Mutating a small binder for a bacterial acetyltransferase

The target is the ribosomal-protein-alanine acetyltransferase of Shimia thalassica, shown here possibly as a single domain: MIPAGVLQFAPSTEASAIELAELRALAMKPGLTRLGRYDDTRVRSRFLETFSPEHTTQVLDNGLLAAFFVLREQDDHLLLDHLYVHPDWQGQNIGRRVINHVIDQSSTKGLPVRLMALKESPANQFYQSCGFHKTGETAFDILYERPLP
The starting binder is a 74-residue miniprotein: MEFAESDDSPYDSPEYAEIRKARLPRLREILKEYAKNPDSKKPSAAQRAYYKFIRILLLEAGFMDPELAALLAR

In silico complex, binder last:
């Protein structure tokens, strides 16, 4: 839709909660449908139940929501809980820009990064290209960690 | 598409149970604030959907209190 100019990383607010839940639903629907797991209510409520504006960063392009991610600090790692790029901003490397930001946080805090991705999702190849390594799997997800250098 | 979220994300883990537990009091306050003066808020359709989800989450968690129940019954 809009070419990416200068991306701004801004903290989220309660006012954004449903807009973020809608972006999650939009981004997850193809993969969850492929797995027979898509549900309109669950995809939104699962996010909203744990929404934490203070751990959520919105990626804005001229005030428009291009992506968001949730980064939680745990005792021995950073958890990248959510990362979604709006379809209108696909192909503009926004996901890589977010991962570079997360890697900088990992270095500053001295903690590795962990995440999960749906099995057979293109996200798996993306995260592997960013230095993430498989550490396990569940019924529907692959577990990843990016160690400290 | 770069996605970090999964259907089996750690939603059921003890870590997320604590996050959810901490979230519930805030959700209750959000809904109370809306319920006290709903017409003055003039919420969008998206905001009304959010308040509906909050109500469901609080009910399922057993986190309603008498003040909120009374406000919602009006």
């Amino acid at each position: 839709m809009i070419p990416a100019g200068v991306l701004q990383f801004a903290p989220s607010t309660e006012a954004s909660a449903i807009e973020l839940a809608e972006l999650r639903a939009l981004a997850m629907k193809p993969g969850l449908t492929r797995l027979g797991r898509y549900d309109d209510t669950r995809v939104r409520s699962r996010f909203l139940e744990t929404f934490s504006p203070e751990h959520t960063t919105q990626v804005l392009d001229n005030g428009l929501l291009a992506a968001f991610f949730v980064l939680r600090e745990q005792d021995d790692h950073l958890l990248l809980d959510h990362l979604y790029v709006h379809p209108d901003w696909q192909g503009q490397n926004i996901g890589r820009r977010v991962i570079n930001h997360v890697i900088d946080q990992s270095s500053t805090k001295g903690l590795p990064v962990r995440l999960m991705a749906l099995k057979e999702s293109p996200a798996n190849q993306f995260y592997q290209s960013c230095g993430f390594h498989k550490t396990g799997e569940t019924a529907f997800d692959i577990l990843y960690e990016r160690p400290l250098p | 598409m770069e996605f970090a979220e999964s259907d089996d994300s750690p939603y059921d883990s003890p870590e997320y149970a604590e996050i959810r537990k901490a979230r519930l009091p805030r959700l209750r306050e959000i809904l109370k604030e809306y319920a006290k003066n709903p017409d003055s808020k003039k919420p969008s359709a998206a905001q009304r959907a959010y308040y509906k989800f909050i109500r469901i989450l609080l009910l399922e968690a057993g986190f309603m209190d008498p003040e909120l129940a009374a406000l919602l019954a009006r």
Nothing here was measured in a lab: the structures are computed, and each effect is called from how confident a structure prediction model is in the interface.

1. What happens to binding of the target when the binder carries D8E and R23M together? Binding probably deteriorates, and by a wide margin, so the starting design stays as the parent sequence. Its Asp8, in the N-terminal loop, forms a salt bridge with the target's Arg37 and packs against Phe140. Its Arg23, on the first helix, pairs with the target's Glu14 and hydrogen-bonds to the backbone of Phe51. The double mutant gives no pose firm enough to show new contacts. Glu8 keeps the acidic charge while Met23 has none to offer Glu14, which may matter, but this round cannot separate the two.

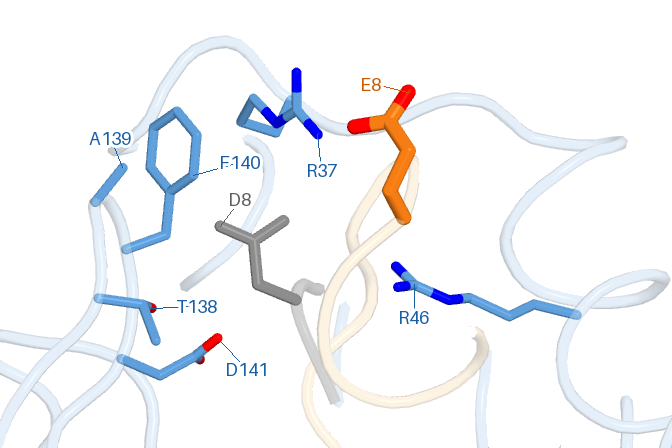
D8E laid onto the parent's pose, with the old side chain gray, the new one orange and the target's residues, including Arg37 and Phe140, blue. Each close-up shows one of several predicted models, with close polar atoms joined by dashes; the text follows the consensus of the predictions, so the two can differ.

2. In which direction does R23E push binding? Downward, by a large predicted margin, and the parent sequence is kept. The mutation is alone this time. Arg23 on helix 1 has a salt bridge with the target's Glu14, packs on Glu49 and Phe51, and hydrogen-bonds to the backbone of Phe51. No trustworthy pose shows what Glu23 does instead. The likely reason is charge: an acid now faces an acidic part of the target.

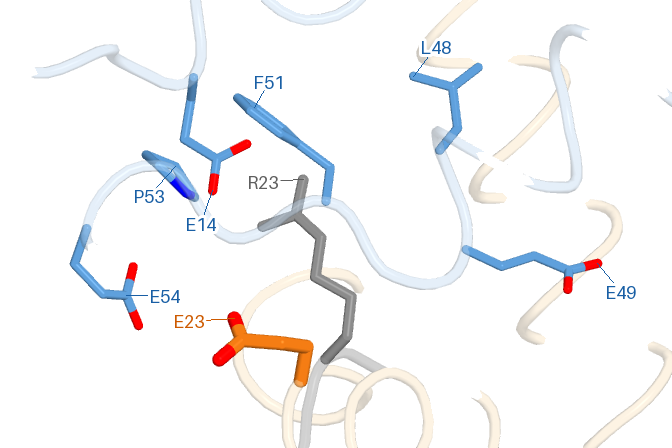
R23E laid onto the parent's pose, near the target's Glu14, Glu49 and Phe51.

3. State whether D7L with R23Y is favourable or unfavourable for binding. Unfavourable, strongly so by prediction, and the parent sequence does not change. Asp7, in the binder's loop, forms salt bridges with the target's Arg37, Arg42 and Arg46 and also packs on Leu32. Arg23 is the partner of Glu14. The model settles on no clear placement for the mutant. Both replacements are uncharged, so both sets of salt bridges would be lost, which probably contributes; the share of each is unknown.

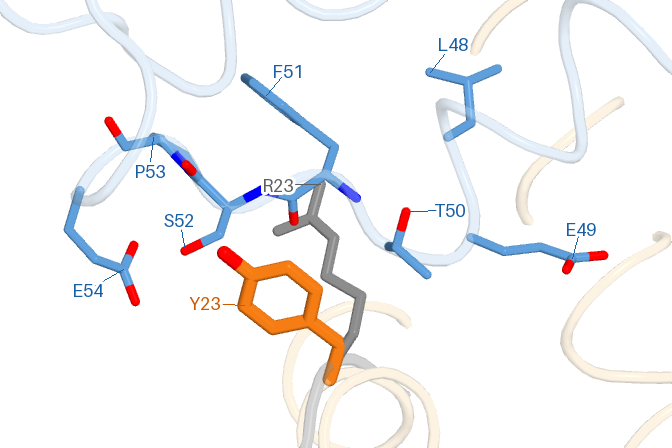
R23Y laid onto the parent's pose, near the target's Glu49, Thr50 and Phe51.

4. What's the verdict on D7E? Neutral. Predicted binding is about the same, and the mutation is not carried forward. Glu7 still forms salt bridges with the target's Arg42 and Arg46, and its backbone still hydrogen-bonds to Arg46, but the contacts with Arg37 are gone. Elsewhere, the binder's Tyr11 gains a hydrogen bond to the backbone of Arg46. The retained negative charge plausibly explains why so little changes among these arginines.

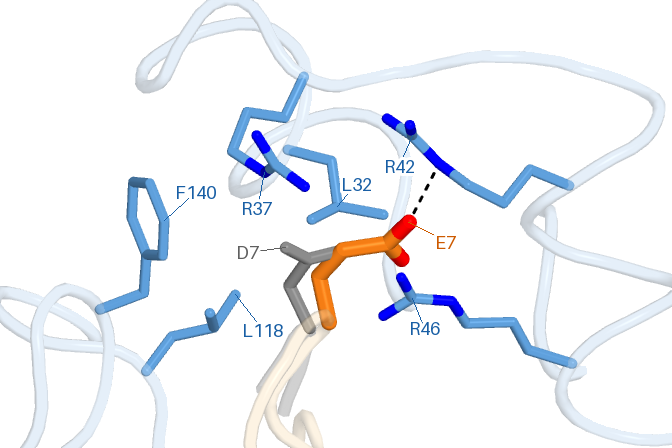
D7E in the loop, near the target's Arg37, Arg42 and Arg46.

5. Does combining A4G and I19Y hurt the binder's binding? No, it is predicted to help, and by a lot, so both mutations enter the parent sequence. Ala4, in the loop, packs on the target's Leu80 and pairs backbone to backbone with Leu83; Gly4 pairs with Leu118 instead. On helix 1, Tyr19 keeps the packing of Ile19 on Thr50 and Arg72 and adds a hydrogen bond to Gln74. The binder's Met1 now packs on Ala123 and Phe126, while Asp7 loses its packing on Leu32 and Arg37. Tyrosine brings a polar group that isoleucine lacks, which may help at Gln74, but the two mutations cannot be credited separately.

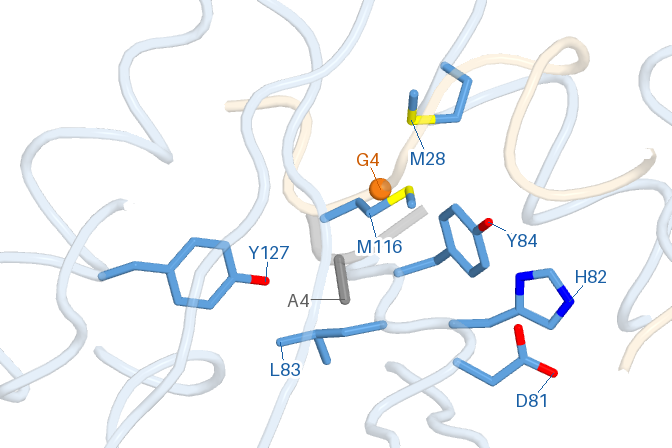
A4G in the loop, near the target's Leu83, Met116 and Tyr127.

6. Predict the outcome of R23N on complex formation with the target. Complex formation is predicted to be disfavoured, and the parent sequence stays. On helix 1, Asn23 hydrogen-bonds to the backbone of the target's Glu49 and Phe51, so some of arginine's role survives. The salt bridge with Glu14 and the packing on Glu49 and Phe51 do not. The binder's Arg26 gains a hydrogen bond to the backbone of Phe51. Asparagine is shorter and uncharged, so it probably cannot replace what arginine gives at Glu14.

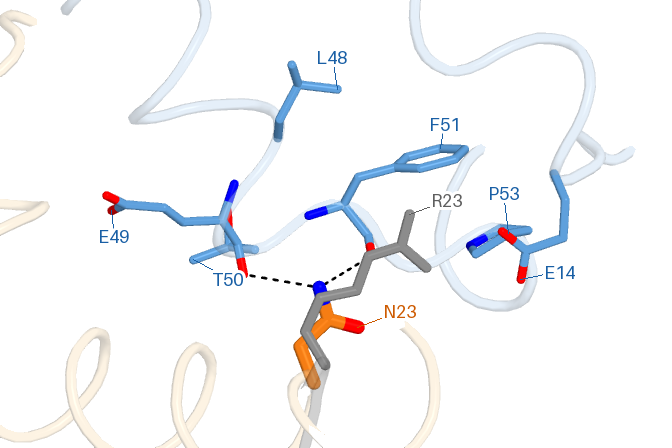
R23N on helix 1, near the target's Glu14, Glu49 and Phe51.

7. What happens to binding of the target when the binder carries S9L, R23I, I30K and Y50R? Binding probably deteriorates sharply, and none of the four is kept. In the parent, Ser9 in the loop hydrogen-bonds to the target's Thr138, Arg23 pairs with Glu14, and Ile30 on helix 1 makes only marginal contact with Glu14. Tyr50, on the second helix, packs on Ile18 and Leu48. The mutant's pose is too uncertain to read. Arg50 would set a charge against two nonpolar residues, and Ile23 would give one up beside Glu14; either could hurt, but the blame cannot be divided.

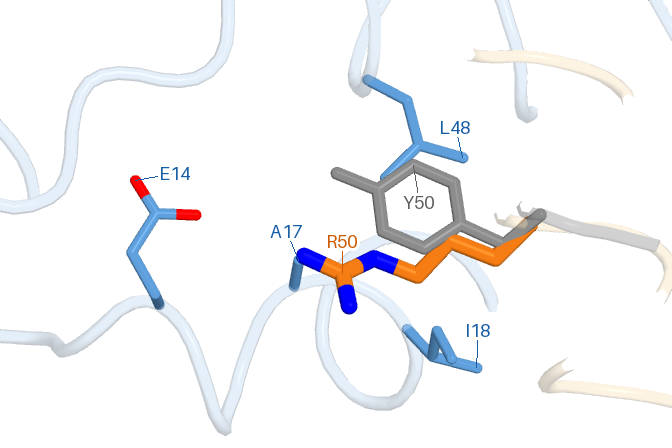
Y50R laid onto the parent's pose, near the target's Ile18 and Leu48.

8. In which direction do M1Q and G4S, made together, push binding? Downward, according to the prediction, so the parent sequence is unchanged. Met1, at the start of the loop, packs on the target's Pro122, Ala123 and Phe126; Gln1 keeps only Pro122, along with its backbone hydrogen bond to Gln90. Gly4 gives up its backbone pairing with Leu118, and Ser4 packs on Met28 and Tyr84 instead. The binder's Asp8 gains a salt bridge with Arg42. A polar glutamine probably suits the nonpolar patch less well than methionine, though G4S may share the cost.

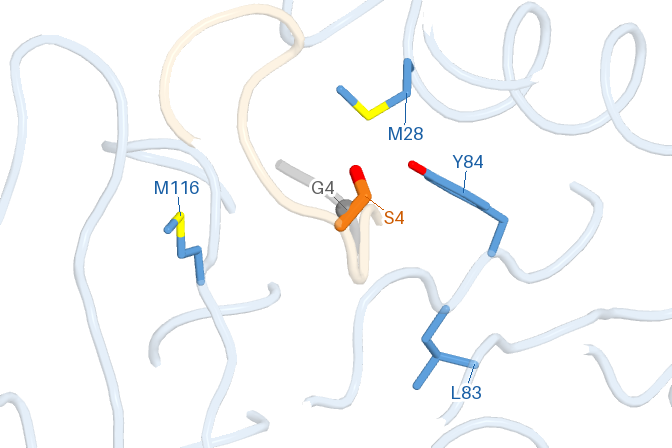
G4S in the loop, near the target's Met28, Tyr84 and Met116.

9. State whether F53L is favourable or unfavourable for binding. Unfavourable, with a large predicted loss, and the parent sequence keeps its phenylalanine. Phe53 sits on helix 2 and packs on the target's Ser45 and Glu49. The model offers no dependable pose for Leu53. Leucine is smaller and has no aromatic ring, but the two contacts seen beforehand do not explain so big a drop.

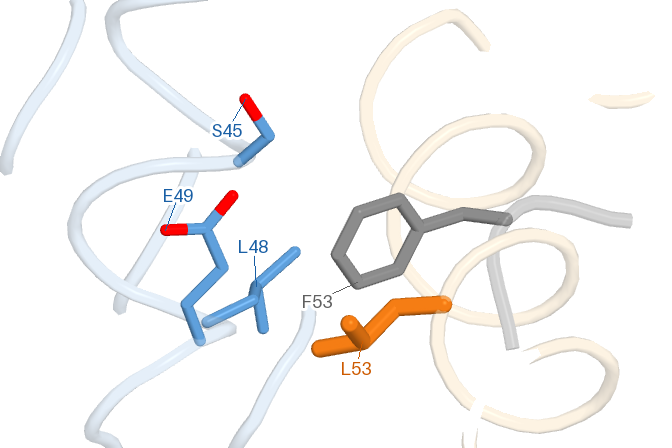
F53L on helix 2, near the target's Ser45, Leu48 and Glu49.

10. What's the verdict on E2L, D7Q, Y19W and R26N as a set? Unfavourable, with much weaker predicted binding; all four are dropped. In the parent, the loop's Glu2 hydrogen-bonds to the backbone of the target's Gly31, and Asp7 forms a salt bridge with Arg24. On helix 1, Tyr19 hydrogen-bonds to Gln74 and Arg26 forms a salt bridge with the target's Glu54. No new contacts can be read with confidence. Three of the mutations remove a charge, including the two in salt bridges, which may be part of the reason, but nothing here isolates any one of them.

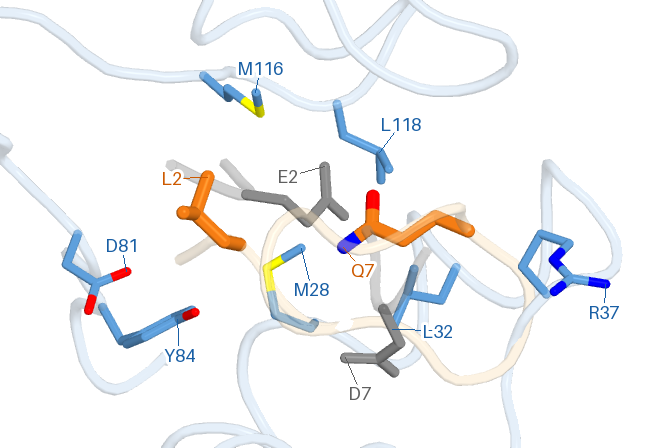
E2L and D7Q laid onto the parent's pose, near the target's Met28, Arg37 and Tyr84.

11. Does E5P hurt the binder's binding? No, it is predicted to help, and Pro5 joins the parent sequence. Glu5, in the loop, hydrogen-bonds to the target's His82 and, through its backbone, to Arg24, but it also lies close to Asp81, which carries the same charge. Pro5 keeps only the packing on Met116. The binder's Tyr16 gains packing on Thr50. Relief from the repulsion at Asp81 may outweigh the lost hydrogen bonds.

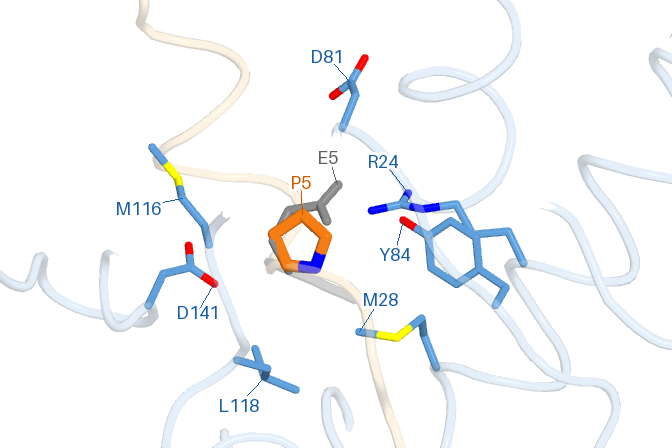
E5P in the loop, near the target's Arg24, Asp81 and Met116.

12. Predict the outcome of L57I on complex formation with the target. Complex formation is predicted to be favoured, and the mutation is carried forward. Leu57, on helix 2, packs only on the target's Glu49; Ile57 reaches Ser45 and Leu48 as well. Its neighbour Phe53 exchanges Ser45 and Glu49 for Ile18 and Thr41, and the binder's Arg23 gains a hydrogen bond to the backbone of Leu48. Both side chains are nonpolar and equal in size, so the gain probably comes from the wider packing, not from new chemistry.

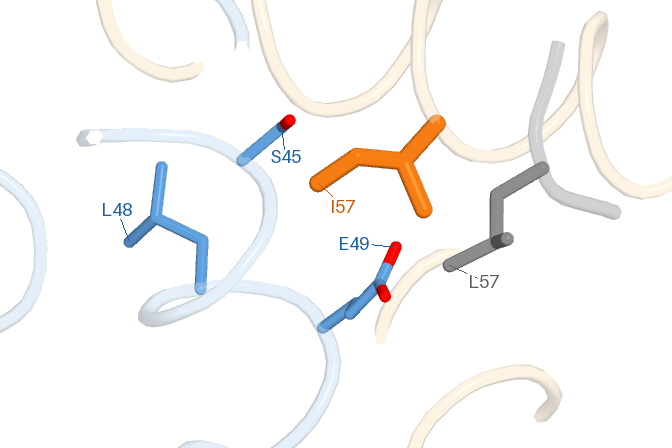
L57I on helix 2, near the target's Ser45, Leu48 and Glu49.

13. What happens to binding of the target when the binder carries S9H and R23F? Binding probably deteriorates by a large margin, and the parent sequence stays. Ser9, in the loop, hydrogen-bonds to the target's Thr138 and Asp141, whereas His9 has just a faint contact with Met116. Arg23 has its salt bridge with Glu14 and hydrogen bonds to the backbone of Leu48 and Phe51; Phe23 is left with packing on Thr50. An aromatic ring brings no charge for Glu14, a likely part of the loss, though S9H may add to it.

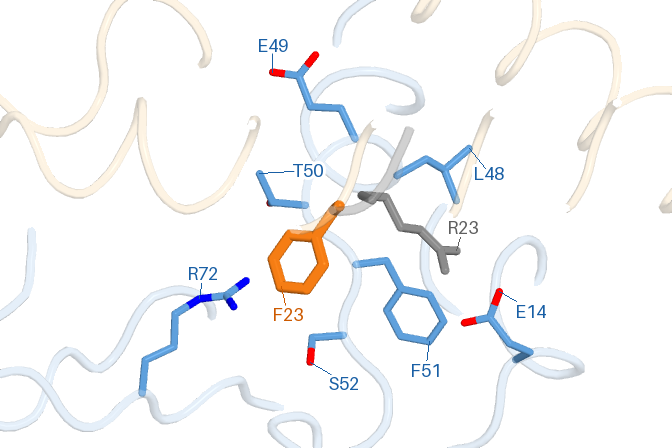
R23F on helix 1, near the target's Glu14, Thr50 and Phe51.

14. In which direction does E2S push binding? Nowhere; the prediction stays put, and Glu2 remains in the parent sequence. In the loop, Glu2 forms a salt bridge with the target's Arg34 and hydrogen-bonds to the backbone of Gly31. Ser2 only packs on Ala27 and Met28. Around it, the binder's Met1 and Phe3 gain backbone pairings with Val85 and Leu83, while Met1 leaves Ala123 and Phe126. The gains and losses may simply offset each other.

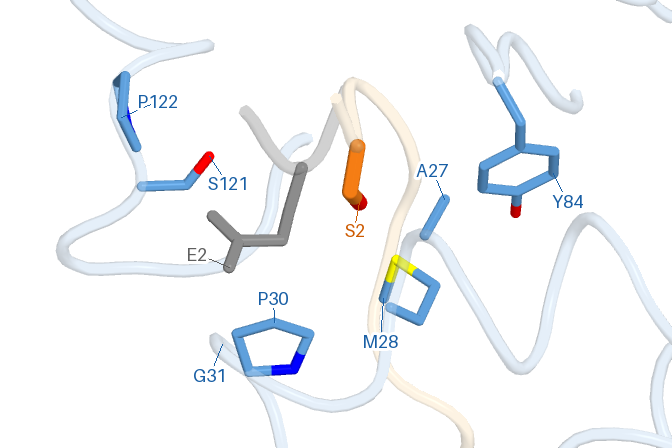
E2S in the loop, near the target's Ala27, Met28 and Gly31.

15. State whether S6W is favourable or unfavourable for binding. Unfavourable, by prediction, so Ser6 is kept. This loop residue hydrogen-bonds to the target's Asp141 through both its backbone and its side chain. Trp6 keeps the backbone bond and packs on Arg37 and Phe140. Those are the partners of the binder's Asp8, which loses both, and Asp7 loses its backbone hydrogen bond to Arg46. The bulky ring probably crowds out a useful salt bridge.

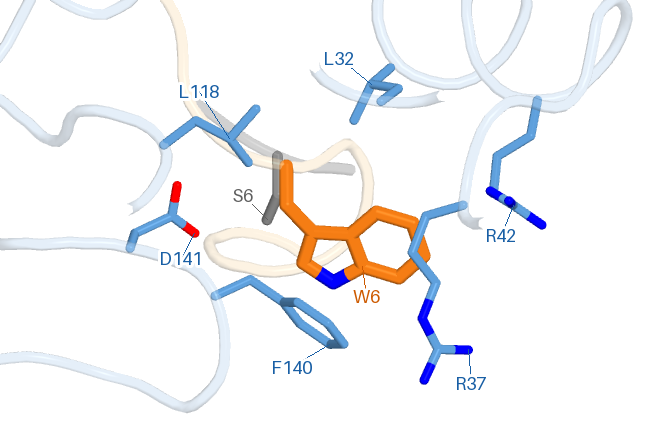
S6W in the loop, near the target's Arg37, Phe140 and Asp141.

16. What's the verdict on L24Y? Neutral. Predicted binding is about the same, and the mutation is left out. Leu24, on helix 1, has no lasting contact with the target. Tyr24 packs on the target's Glu49 and hydrogen-bonds to it, but the binder's Arg20 loses its own salt bridge with that residue. One polar contact seems to have been traded for another.

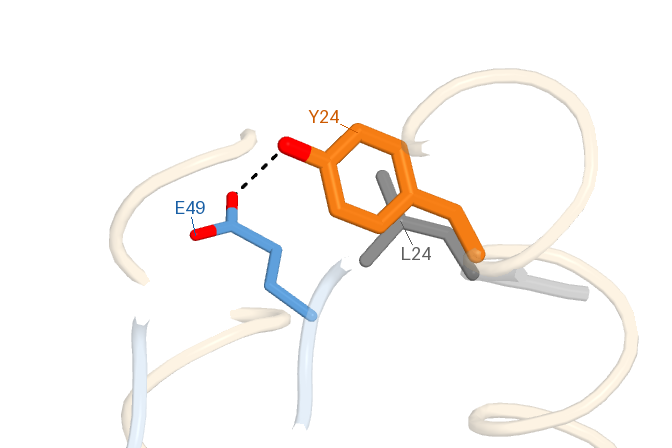
L24Y on helix 1, near the target's Glu49.

17. Does E15M hurt the binder's binding? No, binding is predicted to be essentially unchanged, and the parent sequence keeps Glu15. This residue, on helix 1, has only a light contact with the target's Gln74. Met15 packs on Gln74 and on Leu79. Methionine suits a nonpolar neighbour such as Leu79, but the added contact is apparently too minor to shift the prediction.

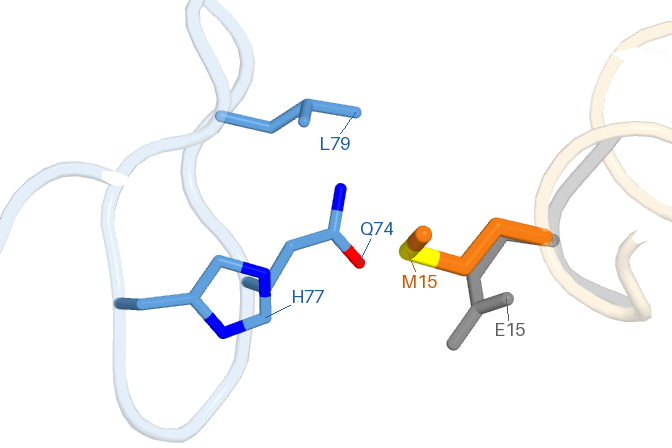
E15M on helix 1, near the target's Gln74 and Leu79.

18. Predict the outcome of F3A, R26K, A49L and F53L on complex formation with the target. Complex formation is predicted to be favoured, and all four enter the parent sequence. In the loop, Phe3 packs on the target's Leu83, Val85, Gly95 and Phe126; Ala3 pairs backbone to backbone with Leu83 and packs on Leu115 and Tyr127. The binder's Met1 gains a similar pairing with Val85. On helix 1, Lys26 packs on Glu14, which Arg26 hardly met. On helix 2, Leu49 stays on Ile18, and Leu53 keeps Thr41, Arg44 and Leu48 but not Ile18. The smaller Ala3 may ease the backbone pairing, but the four share the credit. F53L looked harmful alone in round 9, against an earlier parent.

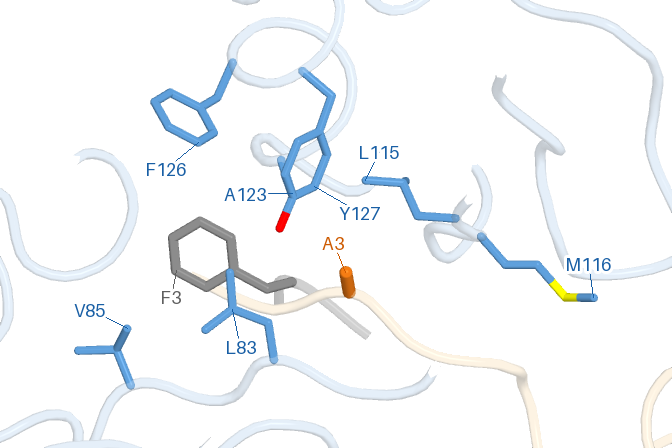
F3A in the loop, near the target's Leu83, Phe126 and Tyr127.

19. What happens to binding of the target when the binder carries P5L? Binding probably deteriorates, and Pro5 stays. In the loop, Leu5 keeps the backbone hydrogen bond to the target's Arg24 but loses the packing on His82. The binder's Ala3 gains contacts with Leu80 and Tyr127, while Tyr11 loses Thr50. Leucine is as uncharged as proline, so charge cannot be the reason; the lost packing on His82 may be.

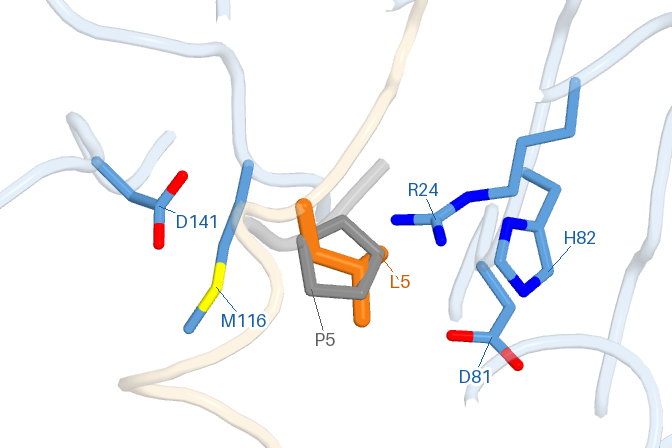
P5L in the loop, near the target's Arg24, Asp81 and His82.

The best design is the parent sequence as it stands after round 18, predicted to be far better than the start, with F3A, A4G, E5P, I19Y, R26K, A49L, F53L and L57I: MEAGPSDDSPYDSPEYAEYRKARLPKLREILKEYAKNPDSKKPSAAQRLYYKLIRIILLEAGFMDPELAALLAR

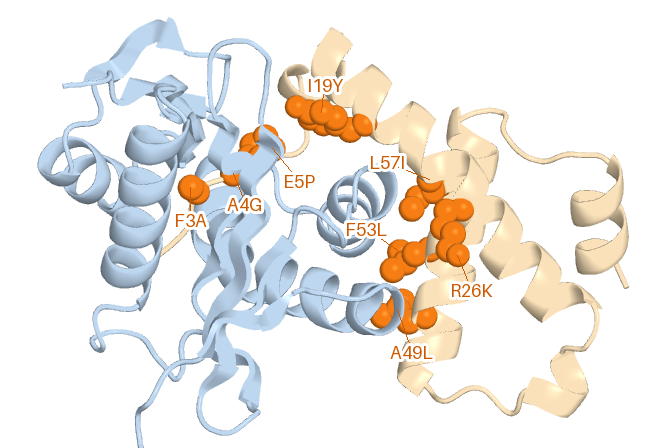
The whole final complex, target pale blue and binder pale orange, with the side chains that differ from the start as orange spheres.

What does this target want from a binder? The predictions favor three things. First, they favor a positive charge at position 23, facing the target's Glu14. All six replacements of Arg23 are predicted to weaken binding, and the two tested alone, glutamate and asparagine, point the same way. Second, they favor an acid at position 7 among the target's arginines: glutamate does about as well as aspartate, while leucine and glutamine appear only in combinations that fail. Asp8 adds a salt bridge with Arg37, which is lost when a bulky tryptophan sits at position 6. Third, they favor a compact N-terminal loop whose backbone pairs with the target's Leu83, Val85 and Met116. Small residues at 3 and 4 fit this picture, though both were tested only in company. At position 5, proline is favored over glutamate, which lies near Asp81, and over leucine.

On the helices, Tyr19 offers both packing and a hydrogen bond to Gln74, and nonpolar side chains at 49, 50, 53 and 57 cover Ile18, Thr41 and Leu48. Isoleucine at 57 is the best supported of these; leucine at 53 depends on its surroundings. Positions 2, 15 and 24 tolerate the single changes tried. What to avoid is losing the charge at 23, placing an acid beside Asp81, or crowding the loop at position 6.